# A minibinder against a CdiA nuclease domain

A proline stood out at this binding site, set in a loop just after two serines near the end of the target chain. Beside it lay a set of strands bearing both nonpolar and charged side chains. The target was a tRNA nuclease CdiA C-terminal domain-containing protein from Dysgonomonas, and the binder was a helical protein of 82 residues.

Target sequence: MEDIKCECSELISYPLIVLEEQKSKIVFENKNRIEINKITVDGCQITDERPRCDYLLIKVDENTEYFVELKGHDINRALEQIEATIPRLSKDMRQQKKYCFIISVRTPMSSTQIQNIAKSYKKKYNAELIMKSSPGSHTL

Starting binder: NPKSEKINKILDQAIDIIEFILENPEKLSPEEKLKKLQGAAALIKKYQRDKKDDDDDDDDDEKRELARNLAAYIEDELDKLQ

Computed backbone of the complex, before any changes:
């Protein structure tokens, strides 16, 4: 797996961590002000032509990984971007606890299709797949 | 839904103000920070009023909870300044 570049990484503990791309937002609520390593993936950590998500957050003490895609107009493309990022940047693609967020206006997939993909994410990546409309939120 | 989009935009604007305060602490005097926090609080109250009048109920509970948590953060910060 690739090493995280110092210049793409910021150690933060804000009580509210806002990630934004274009018009899509997610707010991570961090009431206990735990240390989070915020990695800018798109345009910094990964600059080649391969797919990648926008951000990666890592809880410093637990190493829980949060892969975030903020522009999910095309859900299949957003899934591809997350799935291409995990093997490159996760500490352990199969075993490291992960959350994968897709923030979009709406999803065209049926509830059954989403549930099947989510089951695959748990099995393949040890990841919870979460889809939200903007502005979204999640408690750390 | 254009009405729901307009209402969510209000919440989006409040988030922008809070993000600016959190990421730019050196750029604001206490008086400027007070004004921005008051502005964000007003936006959140407007969001809560407009959302109460809207019948779209399924995907809104998380956004309502976010609005409550932002309001709580703002109240705490206002208490520190006053």
């Amino acid at each position: 797996m690739e090493d995280i570049k110092c210049e793409c990484s910021e150690l933060i503990s804000y009580p509210l961590i806002v990630l934004e791309e274009q018009k899509s937002k997610i707010v991570f609520e961090n009431k206990n002000r735990i240390e989070i390593n915020k990695i800018t993936v798109d345009g910094c950590q990964i600059t080649d032509e391969r797919p990648r998500c926008d951000y990666l957050l890592i809880k410093v003490d637990e190493n829980t990984e949060y892969f975030v895609e903020l522009k999910g107009h095309d859900i299949n493309r957003a899934l591809e971007q997350i799935e291409a990022t995990i093997p490159r940047l996760s500490k352990d693609m199969r075993q490291q606890k992960k959350y994968c967020f897709i923030i979009s206006v709406r999803t065209p997939m049926s509830s059954t299709q989403i549930q099947n993909i989510a089951k695959s994410y748990k099995k393949k990546y040890n990841a919870e797949l979460i889809m939200k409309s903007s502005p979204g939120s999640h408690t750390l | 839904n254009p009405k729901s989009e307009k209402i969510n935009k209000i919440l989006d604007q409040a988030i922008d103000i809070i993000e600016f305060i959190l990421e730019n602490p050196e750029k604001l005097s206490p008086e400027e920070k007070l004004k921005k926090l008051q502005g964000a609080a007003a936006l959140i109250k407007k969001y809560q009023r407009d959302k109460k009048d809207d019948d779209d109920d399924d995907d809104d509970d998380e956004k309502r909870e976010l609005a409550r948590n932002l309001a709580a953060y703002i109240e705490d910060e206002l208490d520190k300044l006053q």

All structures and effects described here came from computation, not from experiment. Each mutant was built on the running best and compared with it, and edits always refer to the binder.

## Helices 1 and 3 across the site

Incorporating I15Y, L66F and Y73Q was predicted to reduce affinity sharply. I15, in helix 1, had nestled among target V18, K25, V27 and P135. In helix 3, L66 had rested on target V27 and S137, and Y73 on target P15 and L16. The mutant could not be docked with confidence, so crowding by the new rings at 15 and 66 was only a plausible guess.

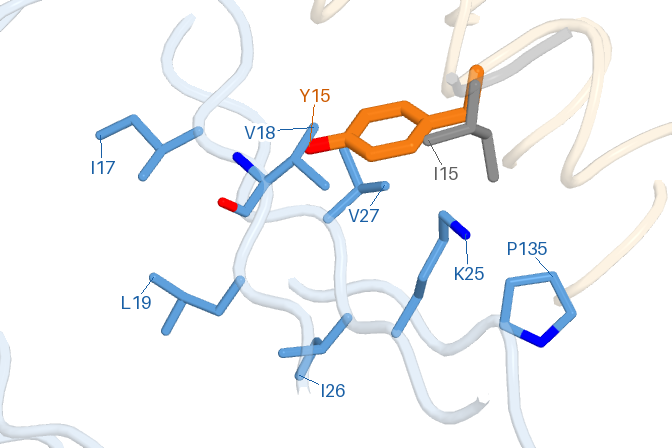
I15Y laid onto the earlier design's pose near target V18, K25, V27 and P135, with the old side chain gray, the new one orange and target residues blue. In every panel, a dashed line is a polar contact in that particular model; the text goes by what most predictions agree on, which may be fewer bonds.

Should the binder carry K63V and L66N, its affinity was expected to fall steeply. K63, in helix 3, had hydrogen-bonded to the side chain and backbone of target S133 while lying against P135. Valine could not supply those bonds, and asparagine made position 66 polar, but again there was no reliable pose to inspect.

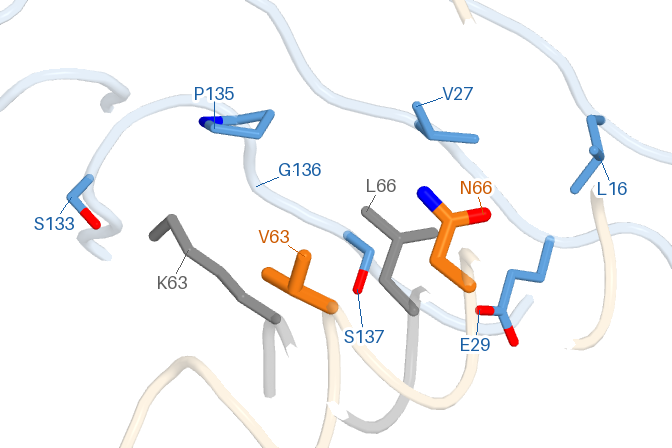
L66N and K63V near target V27, S133, P135 and S137.

Swapped into the running best, E23T and K63F impaired predicted binding. In helix 1, T23 touched target Y14 as the glutamate had. F63 lay against target S134 and P135 but made no hydrogen bonds to S133, suggesting that nonpolar contact was a poor substitute for them.

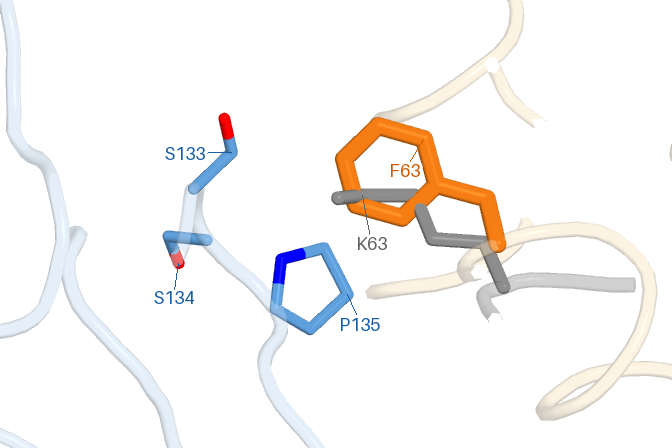
K63F beside target S133, S134 and P135.

## The rim of the site

D12S, L22Q and Y73F together likely favored complex formation, by prediction, and this mutant became the running best. In helix 1, S12 settled against target K25, which the aspartate had only grazed. Q22 kept the leucine's contacts with target P15 and L16, reached Y14, and added a hydrogen bond to the L16 backbone. F73 covered target P15 and L16 as tyrosine had. The new bond was an attractive explanation, though no edit was tested alone.

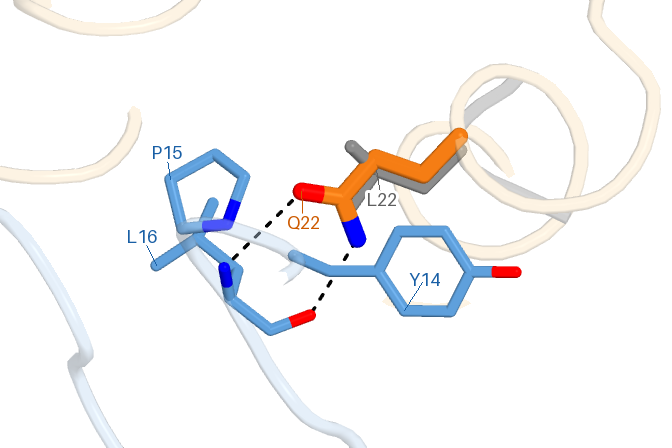
L22Q beside target Y14, P15 and L16.

Under N8D, S12D and K63R, modelled affinity moved downward. D12 formed a salt bridge and a hydrogen bond with target K25, and binder D59 picked up bonds to target S133. However, D8 in helix 1 nearly lost the asparagine's contact with target P135, and binder I15 let go of that proline. R63 kept its bond to the S133 side chain but not to the backbone. These losses apparently outweighed the gains.

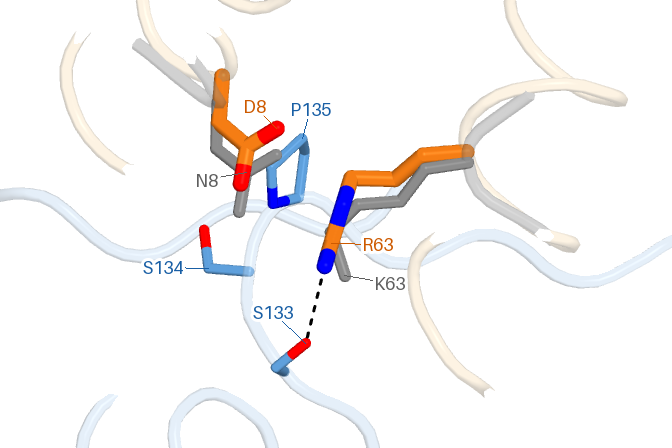
K63R and N8D near target S133, S134 and P135.

Incorporating S12Q and I18Y was predicted to weaken binding greatly. Q12 left target K25 to bond with S134 and touch P135. Y18, replacing a helix 1 isoleucine that had only brushed target L16, lay on L16 and V18 and bonded to the L16 backbone. Binder Q22 lost its own bond to that backbone and its contacts with P15 and L16, so the tyrosine may have displaced a useful neighbor.

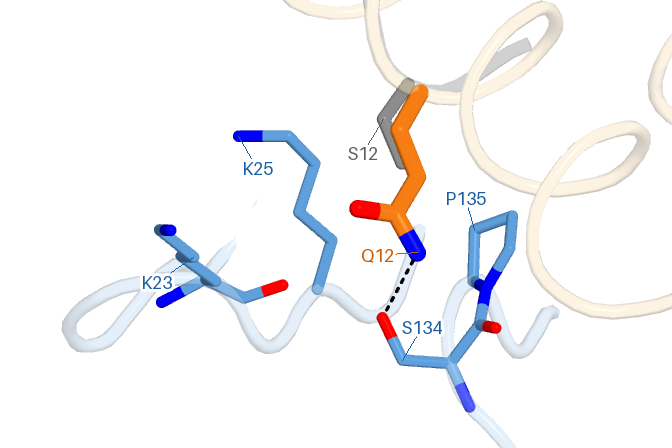
S12Q near target K25, S134 and P135.

## Binder loops and the target's proline

Should the binder carry S29T and D54A, its computed affinity would hold about steady. Both positions lay in loops with no lasting target contact before or after, and neither edit was kept.

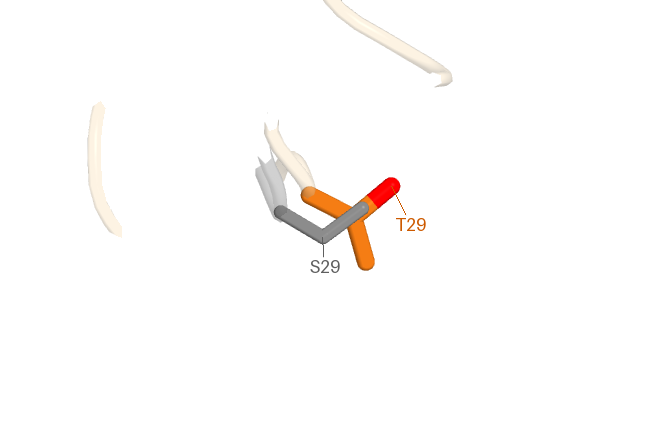
S29T, with no target residue close enough to be drawn.

Swapped into the running best, S12Q, L66N and F73I severely impaired modelled binding. Q12 again left target K25 for P135, N66 kept target S137 but lost V27, and I73 kept target P15 but lost L16. Binder L11 and I15 also came away from P135. A new salt bridge from binder E77 to target R33 did not appear to repay so much lost packing.

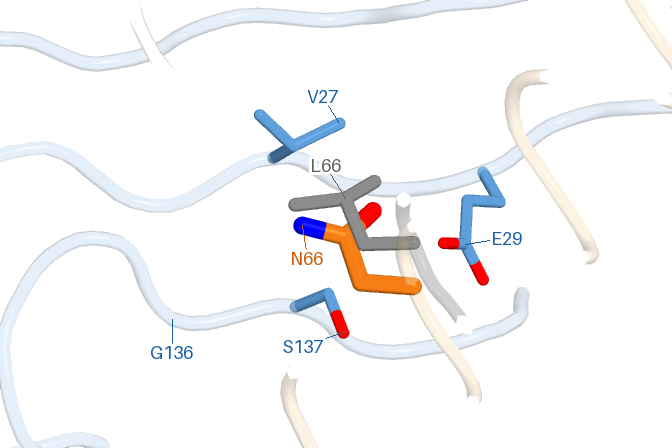
L66N near target V27, E29, G136 and S137.

D16K with K63L likely disfavored complex formation, and the predicted loss was large. In helix 1, D16 had paired with target K25 while sitting near E20; lysine simply reversed the attraction and repulsion. L63 touched target P135 but could not bond to S133. Helix 1 also loosened, as L11, S12 and I15 lost contact with target P135, K25 and V18, respectively.

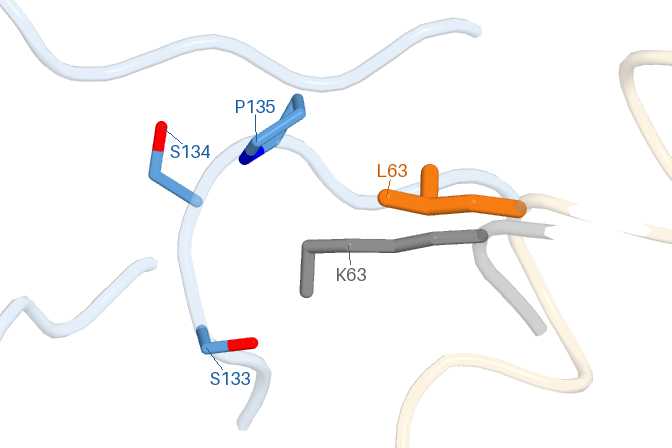
K63L beside target S133, S134 and P135.

## Near target Y14 and E29, and the binder's outer surface

Under E23V and N69A, predicted affinity moved upward, and both edits entered the running best. V23 kept the contact with target Y14, a ring well suited to a nonpolar partner. A69, in helix 3, gave up the asparagine's hydrogen bond to target E29 and only skimmed E29 and L16. Elsewhere, binder S12 gained a bond to target K25, K63 bonded to the backbone of target P135, and L70 drew back from target L16. A subtle reseating of the helices may have contributed.

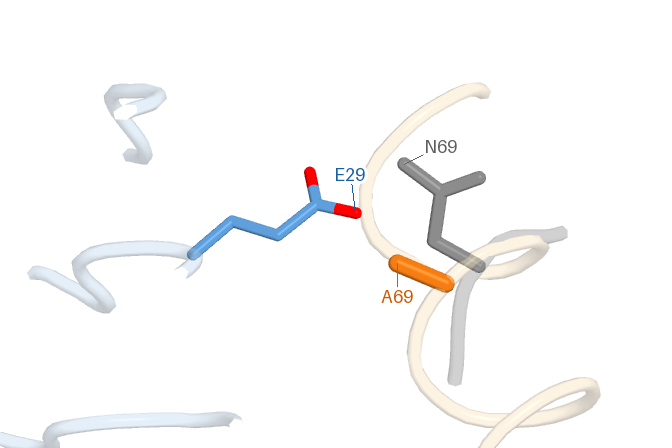
N69A beside target E29.

Incorporating N1S, K35A and K51A was predicted to leave affinity essentially unaltered, and they were not retained. Neither the binder's first residue nor these helix 2 positions engaged the target steadily, with either side chain.

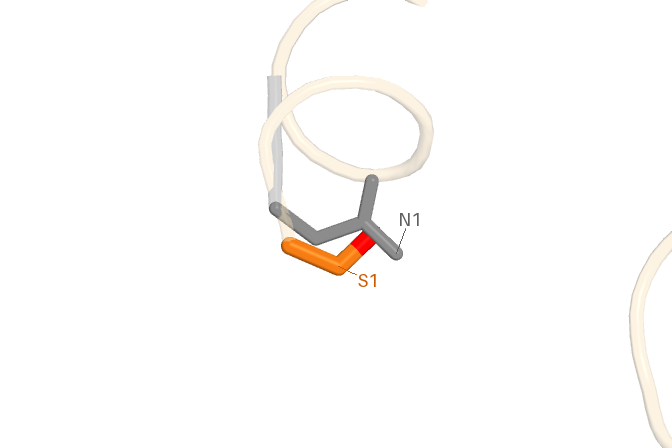
N1S, with no target residue near enough to be shown.

## Acidic residues at the interface

Should the binder carry E19R and Q22N, its affinity was expected to drop markedly. In helix 1, R19 stayed on target V18 and replaced a repulsion from E20 with a salt bridge. The shorter N22 still bonded to the backbone of target L16 but no longer packed against P15 or L16, and binder V23 lost target Y14. Glutamine's length, and the packing it provided, probably mattered alongside its amide.

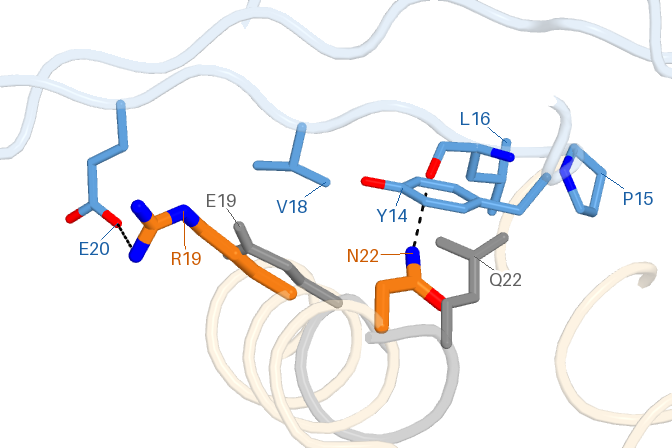
Q22N and E19R near target Y14, P15, L16, V18 and E20.

Swapped into the running best, D59E and E65R did not appreciably alter computed binding, and were set aside. E59 reached from its loop to hydrogen-bond with target S133, which the aspartate had not steadily touched, while position 65 in helix 3 stayed clear. The contacts did not explain why the added bonds brought no benefit.

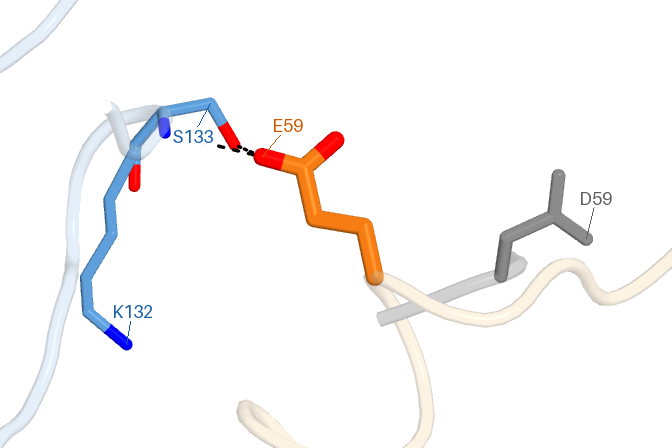
D59E near target K132 and S133.

N1S, E19N and A67G likely left complex formation unaffected, according to the prediction, and were not carried forward. N19 kept the contact with target V18 and removed the like charge near E20, hinting that this repulsion cost little. Position 1 and position 67, in helix 3, made no stable contact either way.

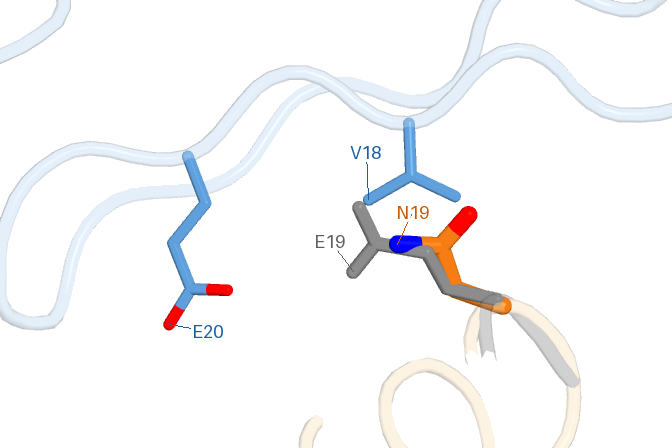
E19N beside target V18 and E20.

## Helix 3 and the nonpolar patch

Under L70E and K80H, both in helix 3, modelled affinity declined. H80 removed a like charge near target R33 and made no lasting contact. E70 grazed target L16 as the leucine had, while binder E65 came close to the similarly charged target E29. That repulsion, or a carboxylate beside a nonpolar side chain, may have been the cost.

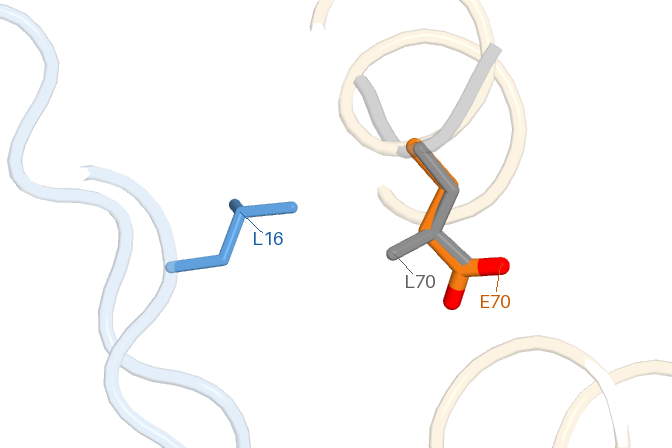
L70E beside target L16.

Incorporating E62Y, K63M and L66I was predicted to cut affinity substantially. In helix 3, Y62 traded the glutamate's salt bridge with target K132 for packing on K132, P135 and G136 and hydrogen bonds to S133 and S137. M63 still touched P135 but lost the lysine's hydrogen bonds, and I66 shifted off target V27 toward P135 and G136. The tyrosine's extensive contacts seemingly could not replace what was lost.

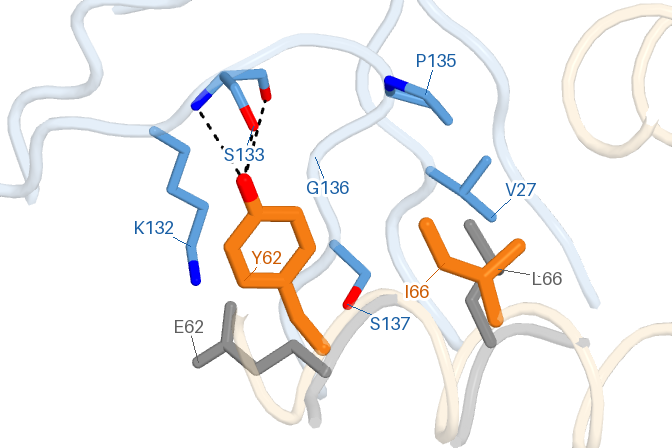
E62Y and L66I near target V27, K132, S133, P135 and S137.

Should the binder carry L11F, E62Y and L66H, its predicted affinity would fall far. F11, in helix 1, stayed on target P135, but binder I15 lost that proline and K63 lost its bond to the proline's backbone. Y62 scarcely reached target K132 and made no salt bridge. H66 retained target V27 and S137, although its polar ring may have fitted them less well than leucine.

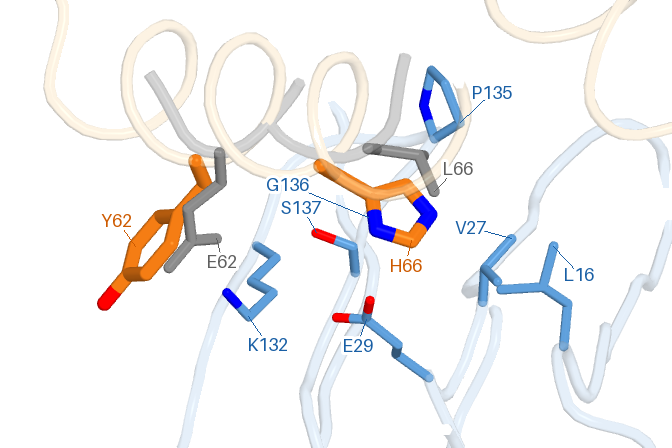
L66H and E62Y near target V27, K132, P135 and S137.

Swapped into the running best, E19V and L66M strongly impaired computed binding. V19 kept target V18 and shed the repulsion from E20, whereas M66 left target V27 for P135 and G136, keeping S137. Since asparagine had been tolerated at 19, suspicion fell mainly on position 66, where even another nonpolar side chain seemed unable to reproduce leucine's fit.

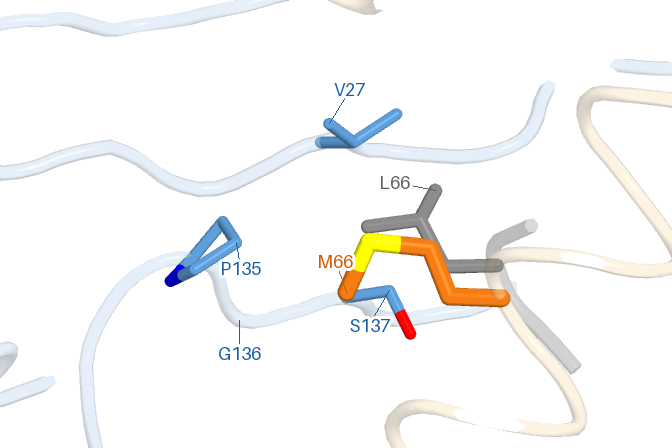
L66M near target V27, P135, G136 and S137.

L11V, Q22A and F73I likely disfavored complex formation, by a wide predicted margin. V11 still touched target P135, though binder I15 no longer did. A22 kept only target P15, losing Y14, L16 and the backbone hydrogen bond, and I73 touched L16 without P15. Binder I18 and L70 closed in on L16, but apparently could not make up for the smaller side chains.

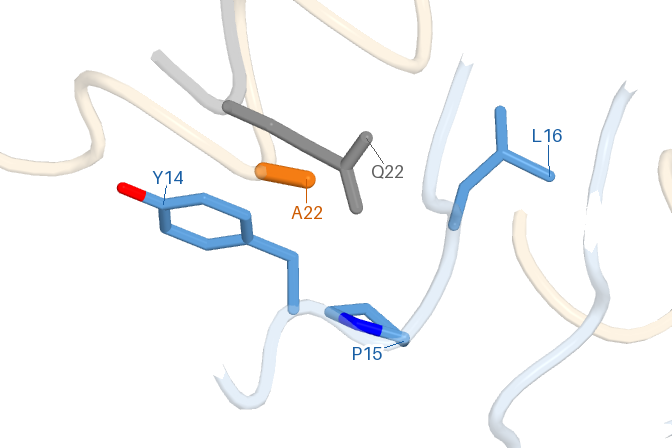
Q22A beside target Y14, P15 and L16.

## What the target asked of a binder

The best design overall carried D12S, L22Q, E23V, N69A and Y73F. It was predicted to bind better than the starting binder, and its interface was modelled with confidence.

Final binder: NPKSEKINKILSQAIDIIEFIQVNPEKLSPEEKLKKLQGAAALIKKYQRDKKDDDDDDDDDEKRELARALAAFIEDELDKLQ

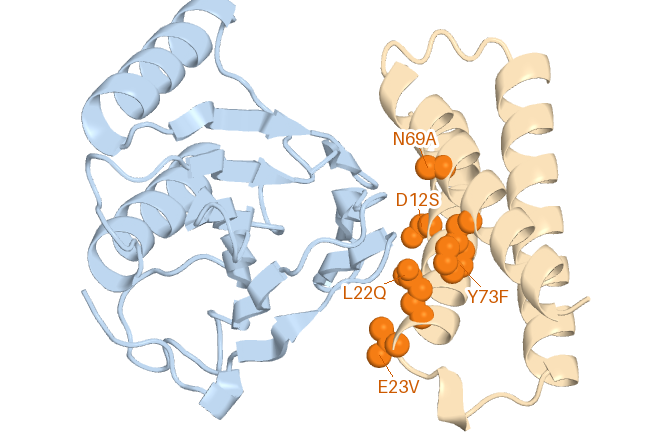
The whole final complex, with the target pale blue, the binder pale orange and side chains that differ from the start as orange spheres.

Because edits came in groups, each positional preference remained an inference. The predictions favored a nonpolar center, with binder I15 among target V18, K25, V27 and P135, L11 and N8 against the proline, and L66 on V27 and S137. Beside it, they favored lysine at 63, bonding to target S133 and the P135 backbone, with E62 paired to target K132. Every mutant that replaced K63 or L66 fared worse.

At target Y14, P15 and L16, the predictions favored a glutamine at 22 long enough both to pack and to bond to the backbone, an aromatic ring at 73, and valine at 23. Serine at 12 and aspartate at 16 suited target K25, and alanine sufficed at 69.

They argued against bulky rings at 15 and 18, glutamine at 12, shorter side chains at 22, and an acid at 70. Remote surface edits made little difference, and new salt bridges or hydrogen bonds brought no predicted gain when they came at the expense of existing packing.